# Side-chain swaps in a nanobody against a response regulatory domain

The target was a response regulatory domain-containing protein from Candidatus Schekmanbacteria.

Target sequence: MEEKKSVLIVEDDDLYRDFLIKYFTKRSFEVTAVQNGLEGFNEVEKKEFDLVLTDIRMPVMDGIEFLKKLKDNNKTPKVVVLTAYGEMNSYVKVLNLGAFDYLHKPVDINELSAVVDKILGL

Starting nanobody, numbered sequentially along its chain: QVQLQESGGGLVQPGGSLRLSCAASGSTSSIILMGWYRQAPGKQRELVAAIWTDGVAYYADSVKGRFTISRDNAKNTVYLQMNSLKPEDTAVYYCTADLDFGLNFYWGQGTQVTVSS

Folding the sequences together gives this model.
């Protein structure tokens, strides 16, 4: 049996988090989903993920602080950031913190699938 | 092949409502996701709302609380209830059906929605 690919979803919006869980579950991923960057970091400390998908603006720990914490602790998962259009300062900062790519919200399923496929060699 | 037929567009005053419908026909048993996109003049096409076959839905921030997507699986039909319409909602609205995570993806021909005094 081939090992399932794993994804960590870091998203504070309940409806959007559930939507993404459904997407990755239907794509046969092992899905872990959390509501903020602190919980996200704790999960990355427990195991490696093939993909991390994170929002920027979240309570407790936002996506910028999450990326910084990953970098400061030498964690290098492939992170895709979800950003609202017009967040240019955040965009530059997430790329400087080593994000693999970003997607504009609302997330286009075609663009999400293209990025996921690129990251995983599918 | 899947064919998508939209209806329900038109002209409405600000604050008004419209309900869009989209019926899918053809090889519909493999549809996993249906949705609505819109394109305003001079702008890129953008996702408005999408709904999985089990009813889990997602909305663009600009329409949350005003628009509701729903589906009737027996009829392979998706609906978009658009309330509290604003001039910035003016666009051509396209129905979509996804059969394979973007690799097998279908578009309707579009229906015009115009919000104007």

Nothing here was measured: every structure and every effect on binding is a prediction.

## W52F

Predicted engagement of the target waned with W52F, relative to the starting design, which served as the first template. In the binder's CDR2, Trp52 had lain against target Phe19, Lys22, Tyr23 and Lys26 and hydrogen-bonded to the Phe19 backbone. Phenylalanine is smaller and cannot donate that bond, which may have mattered in this setting. The mutant had no reliable pose.

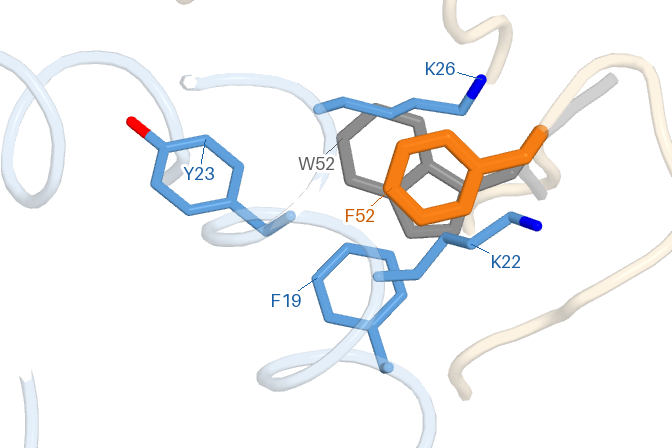
W52F, with the old side chain in gray, the new one in orange, and target Phe19, Lys22, Tyr23 and Lys26 in blue. Dashes in these pictures mark polar contacts in a single prediction; some don't hold up in repeat predictions, and the text doesn't count them.

## G102L

G102L on the binder sent predicted binding far below the template's. Gly102, in CDR3, had only grazed target Asn110 and Ser113. No dependable complex emerged, but leucine may have crowded this spot or disfavored a turn that glycine allowed.

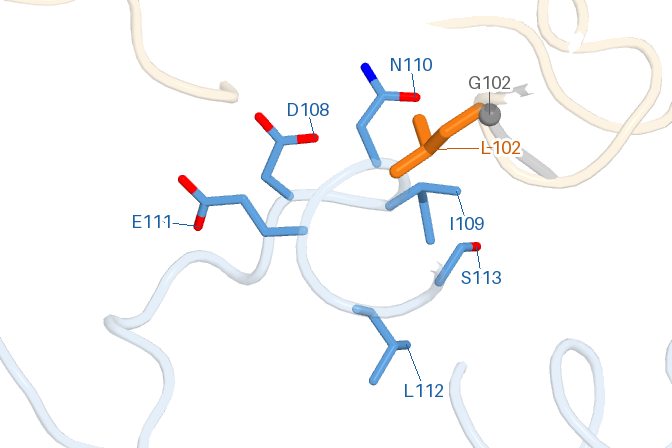
G102L laid onto the earlier pose, near target Ile109, Asn110 and Ser113.

## F101P

Between F101P and the template, the predicted advantage went to the template by a wide margin. CDR3's Phe101 had rested on target Tyr23, Lys26 and Arg27, with its backbone hydrogen-bonded to Ser113. Proline offers less reach and restricts the backbone, either of which could explain why the mutant could not be placed with confidence.

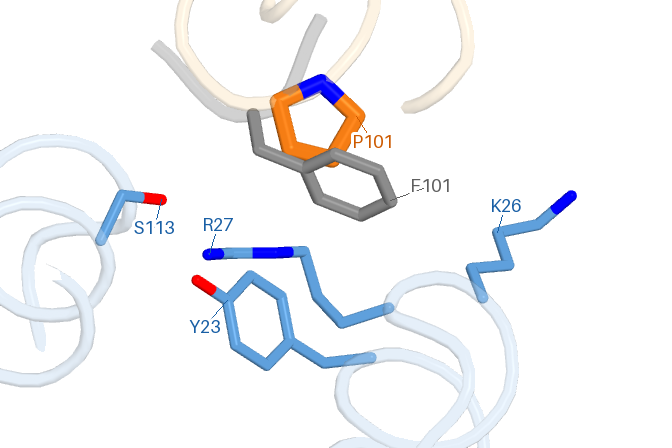
F101P with target Tyr23, Lys26, Arg27 and Ser113.

## W52N

Modelled engagement fell sharply with W52N, and the pose became uncertain. Asparagine can donate a hydrogen bond, but it is small and polar, and probably could not cover the target surface from Phe19 to Lys26 as the binder's tryptophan had.

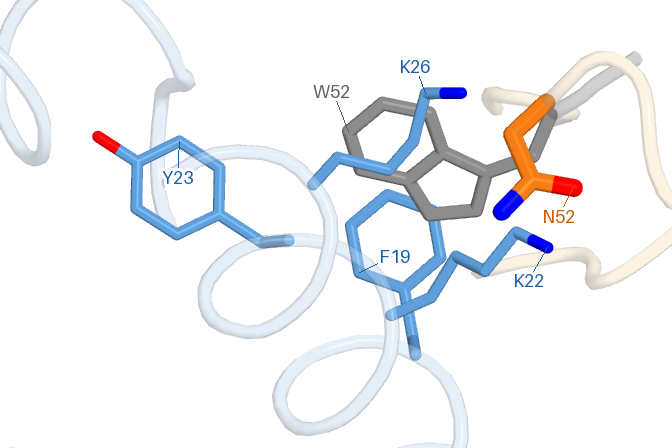
W52N laid onto the earlier pose, beside target Phe19, Lys22, Tyr23 and Lys26.

## L103R

L103R raised predicted binding, and this mutant became the template. Leu103, in CDR3, had made no lasting contact with the target. The new arginine sat near target Arg27, a pairing of like charges that would ordinarily repel, so the contacts did not explain the gain.

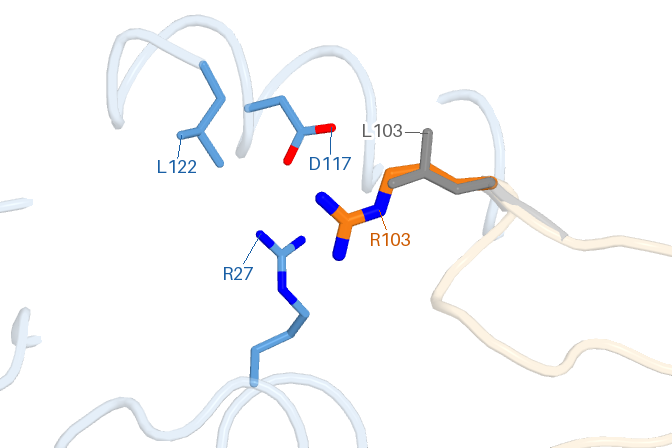
L103R with target Arg27, Asp117 and Leu122.

## F101L

F101L and the template were roughly tied in predicted binding, and the swap was not retained. The binder's leucine met target Tyr23, Lys26 and Arg27 as phenylalanine had, and kept the backbone hydrogen bond to Ser113. An aliphatic side chain apparently served here as well as a ring.

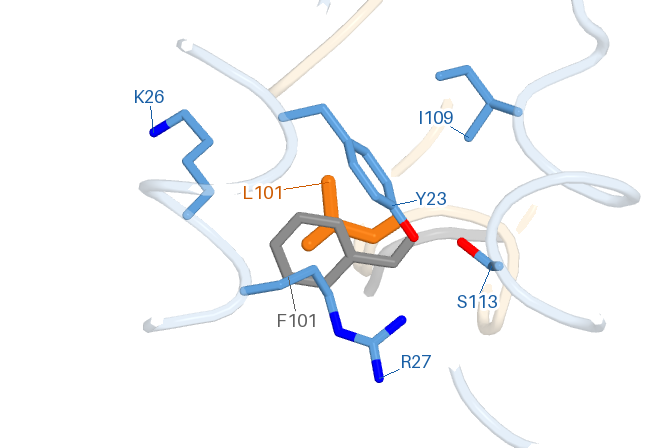
F101L with target Tyr23, Lys26, Arg27 and Ser113.

## W52Q, Y58F and R103K

The mutant carrying W52Q, Y58F and R103K was predicted to engage the target far more weakly, and had no trustworthy pose. Glutamine replaced the large ring at binder position 52. CDR2's Tyr58, which had touched target Tyr16, Phe19 and Pro106 and hydrogen-bonded to the Val107 backbone, lost its hydroxyl. Lysine preserved the charge at 103. This mutant alone could not separate their effects.

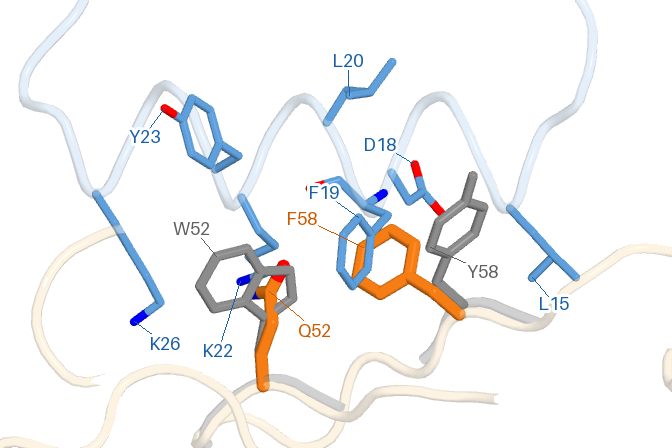
Y58F and W52Q laid onto the earlier pose, near target Leu15, Phe19, Lys22, Tyr23 and Lys26.

## W52Q

W52Q by itself brought predicted binding steeply down, again without a credible pose. This swap was therefore enough to account for the preceding loss. Like asparagine, glutamine put a polar amide where target Phe19 and Tyr23 seemed to favor a broad nonpolar face.

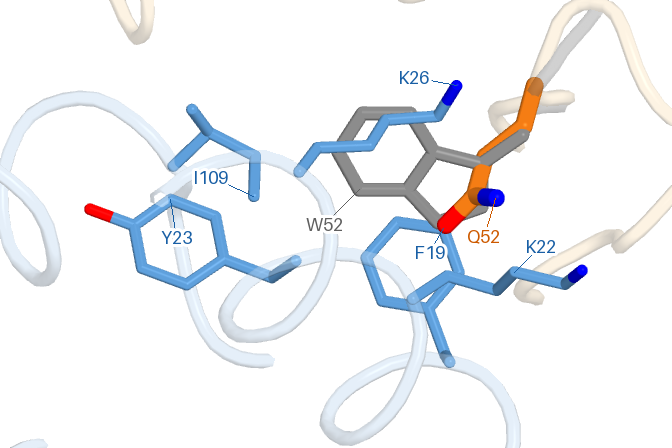
W52Q laid onto the earlier pose, beside target Phe19, Lys22, Tyr23 and Lys26.

## F101P with Arg103 present

When F101P was made in the Arg103 template, the predicted advantage again lay with the template, though less heavily. Proline kept contact with target Arg27 but gave up Tyr23, Lys26 and the hydrogen bond to Ser113.

Elsewhere, binder Tyr37 gained a hydrogen bond to the target's Ile109 backbone, and binder Phe105 settled against Asn110. In CDR2, Trp52 lost its hydrogen bond to target Phe19, Asp54 its packing with Lys22, and Val56 its contact with Asp18. The disturbance thus appeared to spread beyond CDR3.

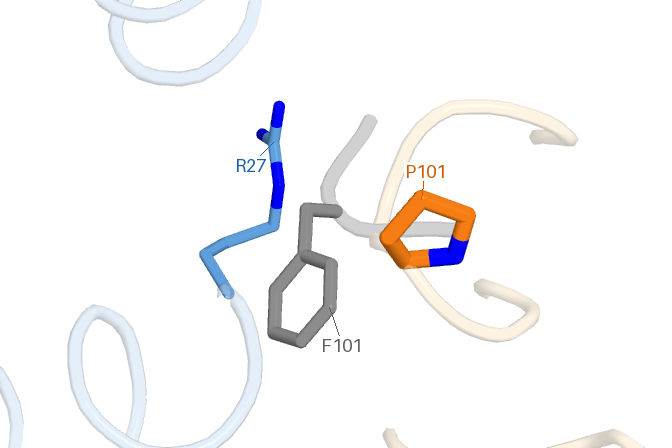
F101P near target Arg27, with the old binder laid onto the new pose.

## W52Y, D98I and G102W

Computed engagement dropped greatly with W52Y, D98I and G102W, leaving the binding mode unresolved. Tyrosine kept an aromatic ring at binder position 52. In CDR3, Asp98 had only brushed target Ile109, while Gly102 had skirted Ile109, Asn110 and Ser113. Bulk at 102 was a plausible cause, given G102L, but no swap was isolated.

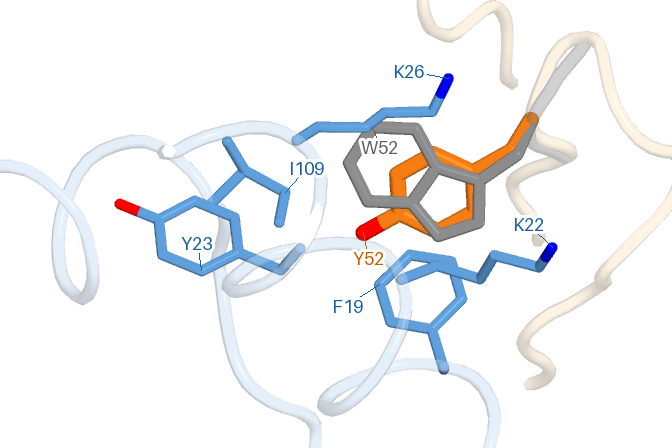
W52Y laid onto the earlier pose, near target Phe19, Lys22, Tyr23 and Lys26.

## Y58D

Y58D on the binder lowered predicted binding severely, and no convincing pose was found. The tyrosine had covered target Tyr16, Phe19 and Pro106. A short, charged aspartate was probably a poor match for this largely nonpolar patch, where it would be costly to bury.

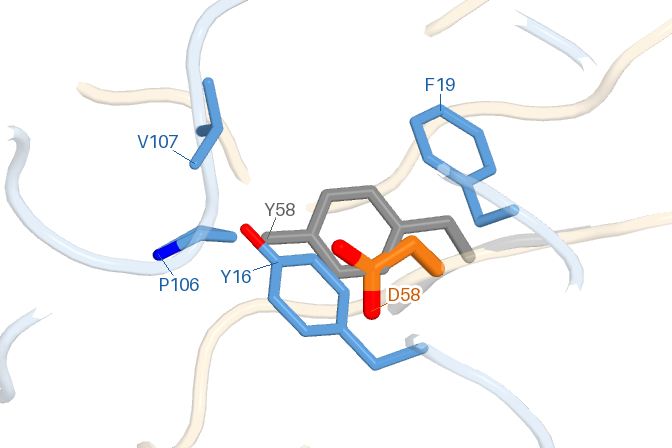
Y58D with target Tyr16, Phe19, Pro106 and Val107.

## L33S

Set against L33S, the template held a large predicted advantage. Leu33, in CDR1, had bridged target Phe19 and Ile109. The mutant's placement was unreliable, but a small, polar serine would presumably have left a gap between these hydrophobic side chains.

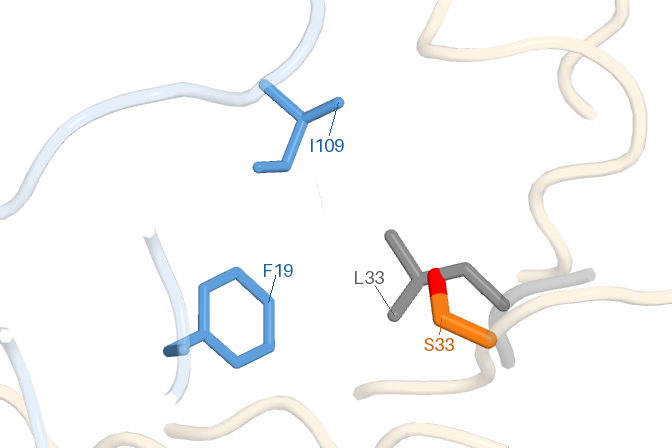
L33S with target Phe19 and Ile109.

## W52F, A57M and F101D

Predicted engagement weakened greatly with W52F, A57M and F101D, and no pose could be trusted. The binder's ring at 52 shrank, and CDR2's Ala57, previously just within reach of target Phe19, grew longer. Aspartate at 101 might have complemented target Lys26 and Arg27, but it sacrificed the nonpolar surface that had met them and Tyr23. The loss could not be assigned to one swap.

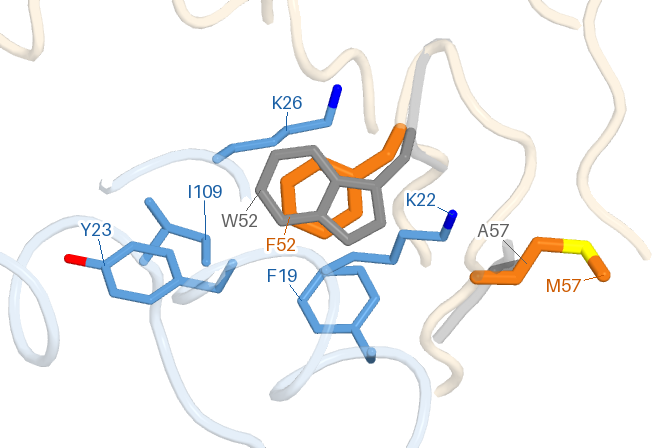
W52F and A57M laid onto the earlier pose, near target Phe19, Lys22, Tyr23 and Lys26.

## D98S

D98S took predicted binding far down and left the complex ill-defined. The faint contact between binder Asp98 and target Ile109 did not explain so large an effect. The aspartate may instead have helped to hold CDR3 in shape.

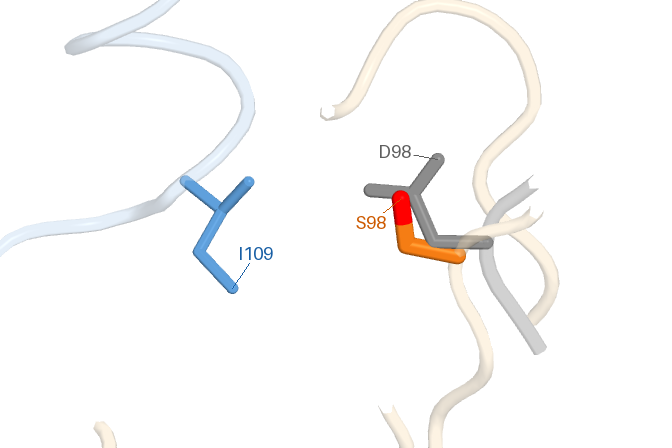
D98S with target Ile109.

## W52F, D98M and F105S

The comparison of W52F, D98M and F105S with the template strongly favored the template in the prediction, and the mutant lacked a settled pose. CDR3's Phe105 had made only glancing contact with target Asn110. Swaps at binder positions 52 and 98 had each been unfavorable alone, so the serine's own effect remained unknown.

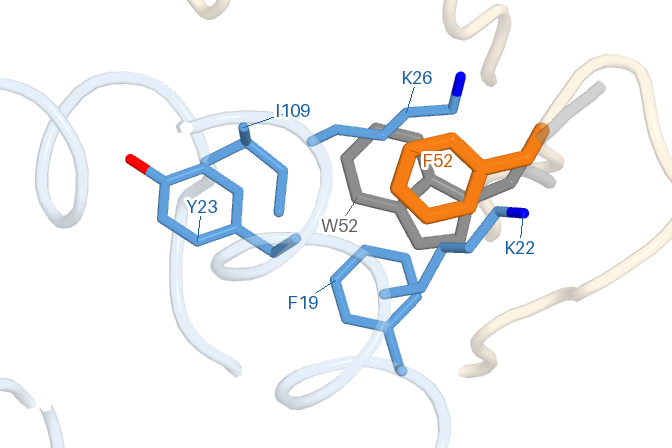
W52F with target Phe19, Lys22, Tyr23 and Lys26.

## Y58M

Predicted engagement intensified greatly with Y58M, and this mutant became the template. The binder's methionine kept the contacts with target Tyr16, Phe19 and Pro106 but gave up the hydrogen bond to the Val107 backbone, which was evidently dispensable. Its flexible, nonpolar chain may have fitted the patch better than a rigid ring. Together with Y58D, this suggested that hydrophobic fit mattered most here.

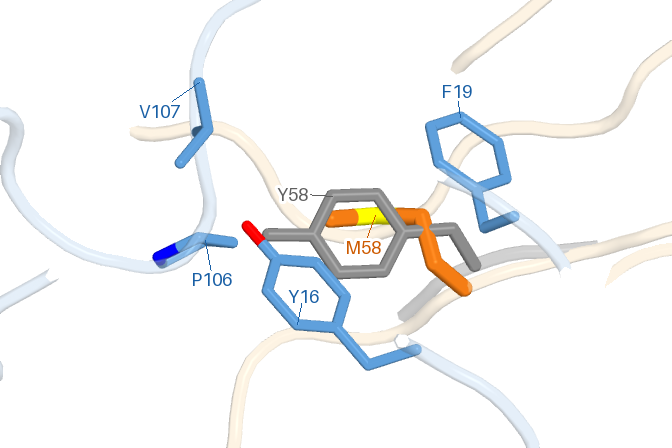
Y58M with target Tyr16, Phe19, Pro106 and Val107.

## I32D, W52F and V56I

I32D, W52F and V56I together reduced predicted binding. In CDR1, where Ile32 had made no persistent contact, aspartate formed a salt bridge with target Lys26. Binder Phe52 kept the tryptophan's four neighbors but not its hydrogen bond, and Ile56 met target Phe19 and Lys22 where valine had met Asp18 and Phe19.

Binder Tyr37 gained a hydrogen bond to the target's Ile109 backbone and binder Phe105 reached Ile109, while Met58 parted from target Pro106. The new contacts apparently did not offset the costs, whichever swap caused them.

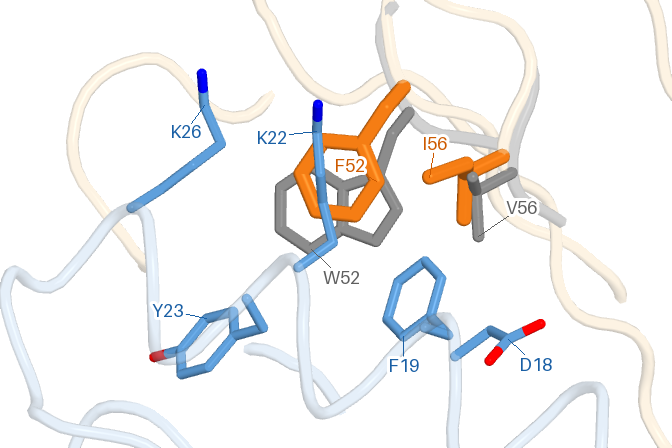
W52F and V56I with target Asp18, Phe19, Lys22, Tyr23 and Lys26.

## D98S, F101Y and G102N

Against the mutant with D98S, F101Y and G102N, the template had a wide predicted lead. Binder position 101 gained a hydroxyl beside target Tyr23, Lys26 and Arg27, and position 102 gained a side chain near Ile109 and Asn110. No firm pose resulted. D98S had been very damaging alone in the previous template and may have sufficed here.

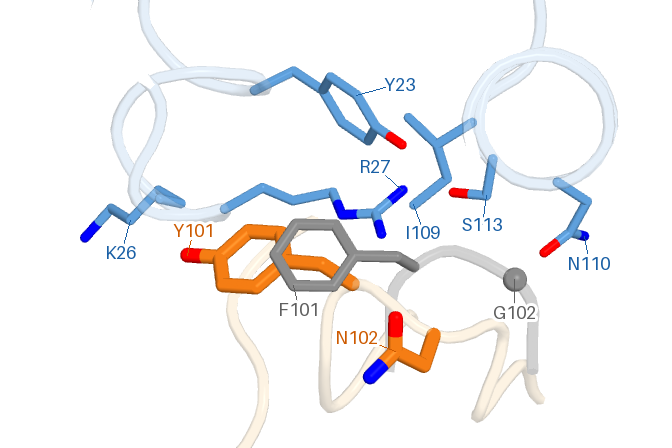
F101Y and G102N with target Tyr23, Lys26, Arg27, Ile109, Asn110 and Ser113.

## W52F, F101L and F105I

Predicted engagement intensified with W52F, F101L and F105I, and all three were retained. Binder Phe52 still lay against target Phe19, Lys22, Tyr23 and Lys26, without the tryptophan's hydrogen bond. Leu101 kept its predecessor's packing, but its backbone hydrogen bond moved from target Ser113 to Tyr23. Ile105, like Phe105, only skimmed target Asn110.

Elsewhere, binder Ile32 reached target Lys26, and the framework drew up to target Ile109, through Leu47 and a hydrogen bond from Tyr37 to the target backbone. Binder Val56 lost Asp18, and Met58 lost Pro106. The smaller side chains may have let the binder reseat itself, but the gain belonged to the combination: in earlier templates, W52F alone had been unfavorable and F101L neutral.

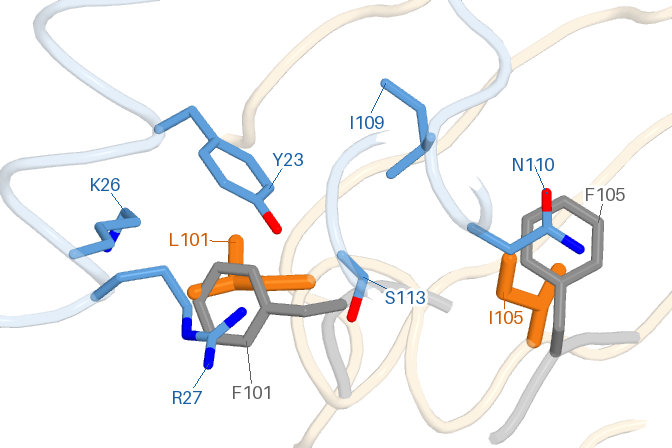
F101L and F105I with target Tyr23, Lys26, Arg27, Ile109, Asn110 and Ser113.

## What the target favored

The best design carried W52F, Y58M, F101L, L103R and F105I. It had a confidently modelled interface and was predicted to bind far better than the start.

Final sequence: QVQLQESGGGLVQPGGSLRLSCAASGSTSSIILMGWYRQAPGKQRELVAAIFTDGVAMYADSVKGRFTISRDNAKNTVYLQMNSLKPEDTAVYYCTADLDLGRNIYWGQGTQVTVSS

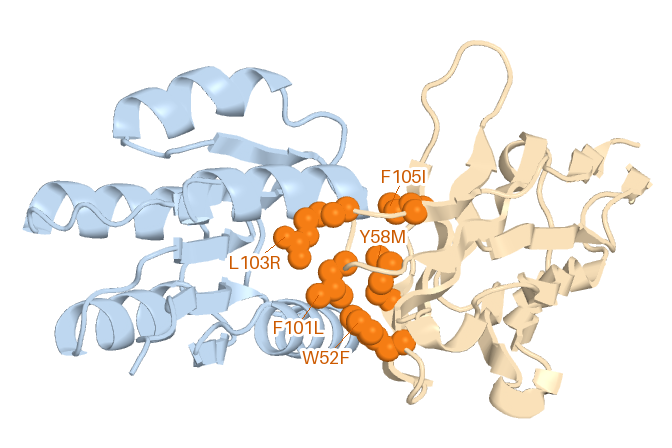
The final complex, with the target in pale blue, the binder in pale orange, and side chains that differ from the start as orange spheres.

The predictions favored nonpolar coverage of target Phe19 and its neighbors, supplied by binder Leu33, Ala50, Phe52, Val56 and Met58. Position 52 was best served by an aromatic ring, either tryptophan or, in the final combination, phenylalanine. Position 58 favored methionine against target Tyr16 and Phe19. Position 101 accepted leucine or phenylalanine against target Tyr23, Lys26 and Arg27.

Around this core, framework residues Tyr37, Leu47 and Ala60 met the target's stretch from Pro106 to Ile109. Binder Asp54, Lys64 and Arg103 formed salt bridges with target Lys22, Asp13 and Asp117, respectively. Of these three, only Arg103 was tested, and its bridge was seen in the final complex, where it remained close to target Arg27.

The predictions disfavored small or polar replacements at binder positions 33, 52 and 58, proline at 101, and any of the swaps tried at Asp98 or Gly102, although those two residues scarcely met the target. Overall, they favored close hydrophobic fit and an accommodating CDR3 over the preservation of any particular hydrogen bond.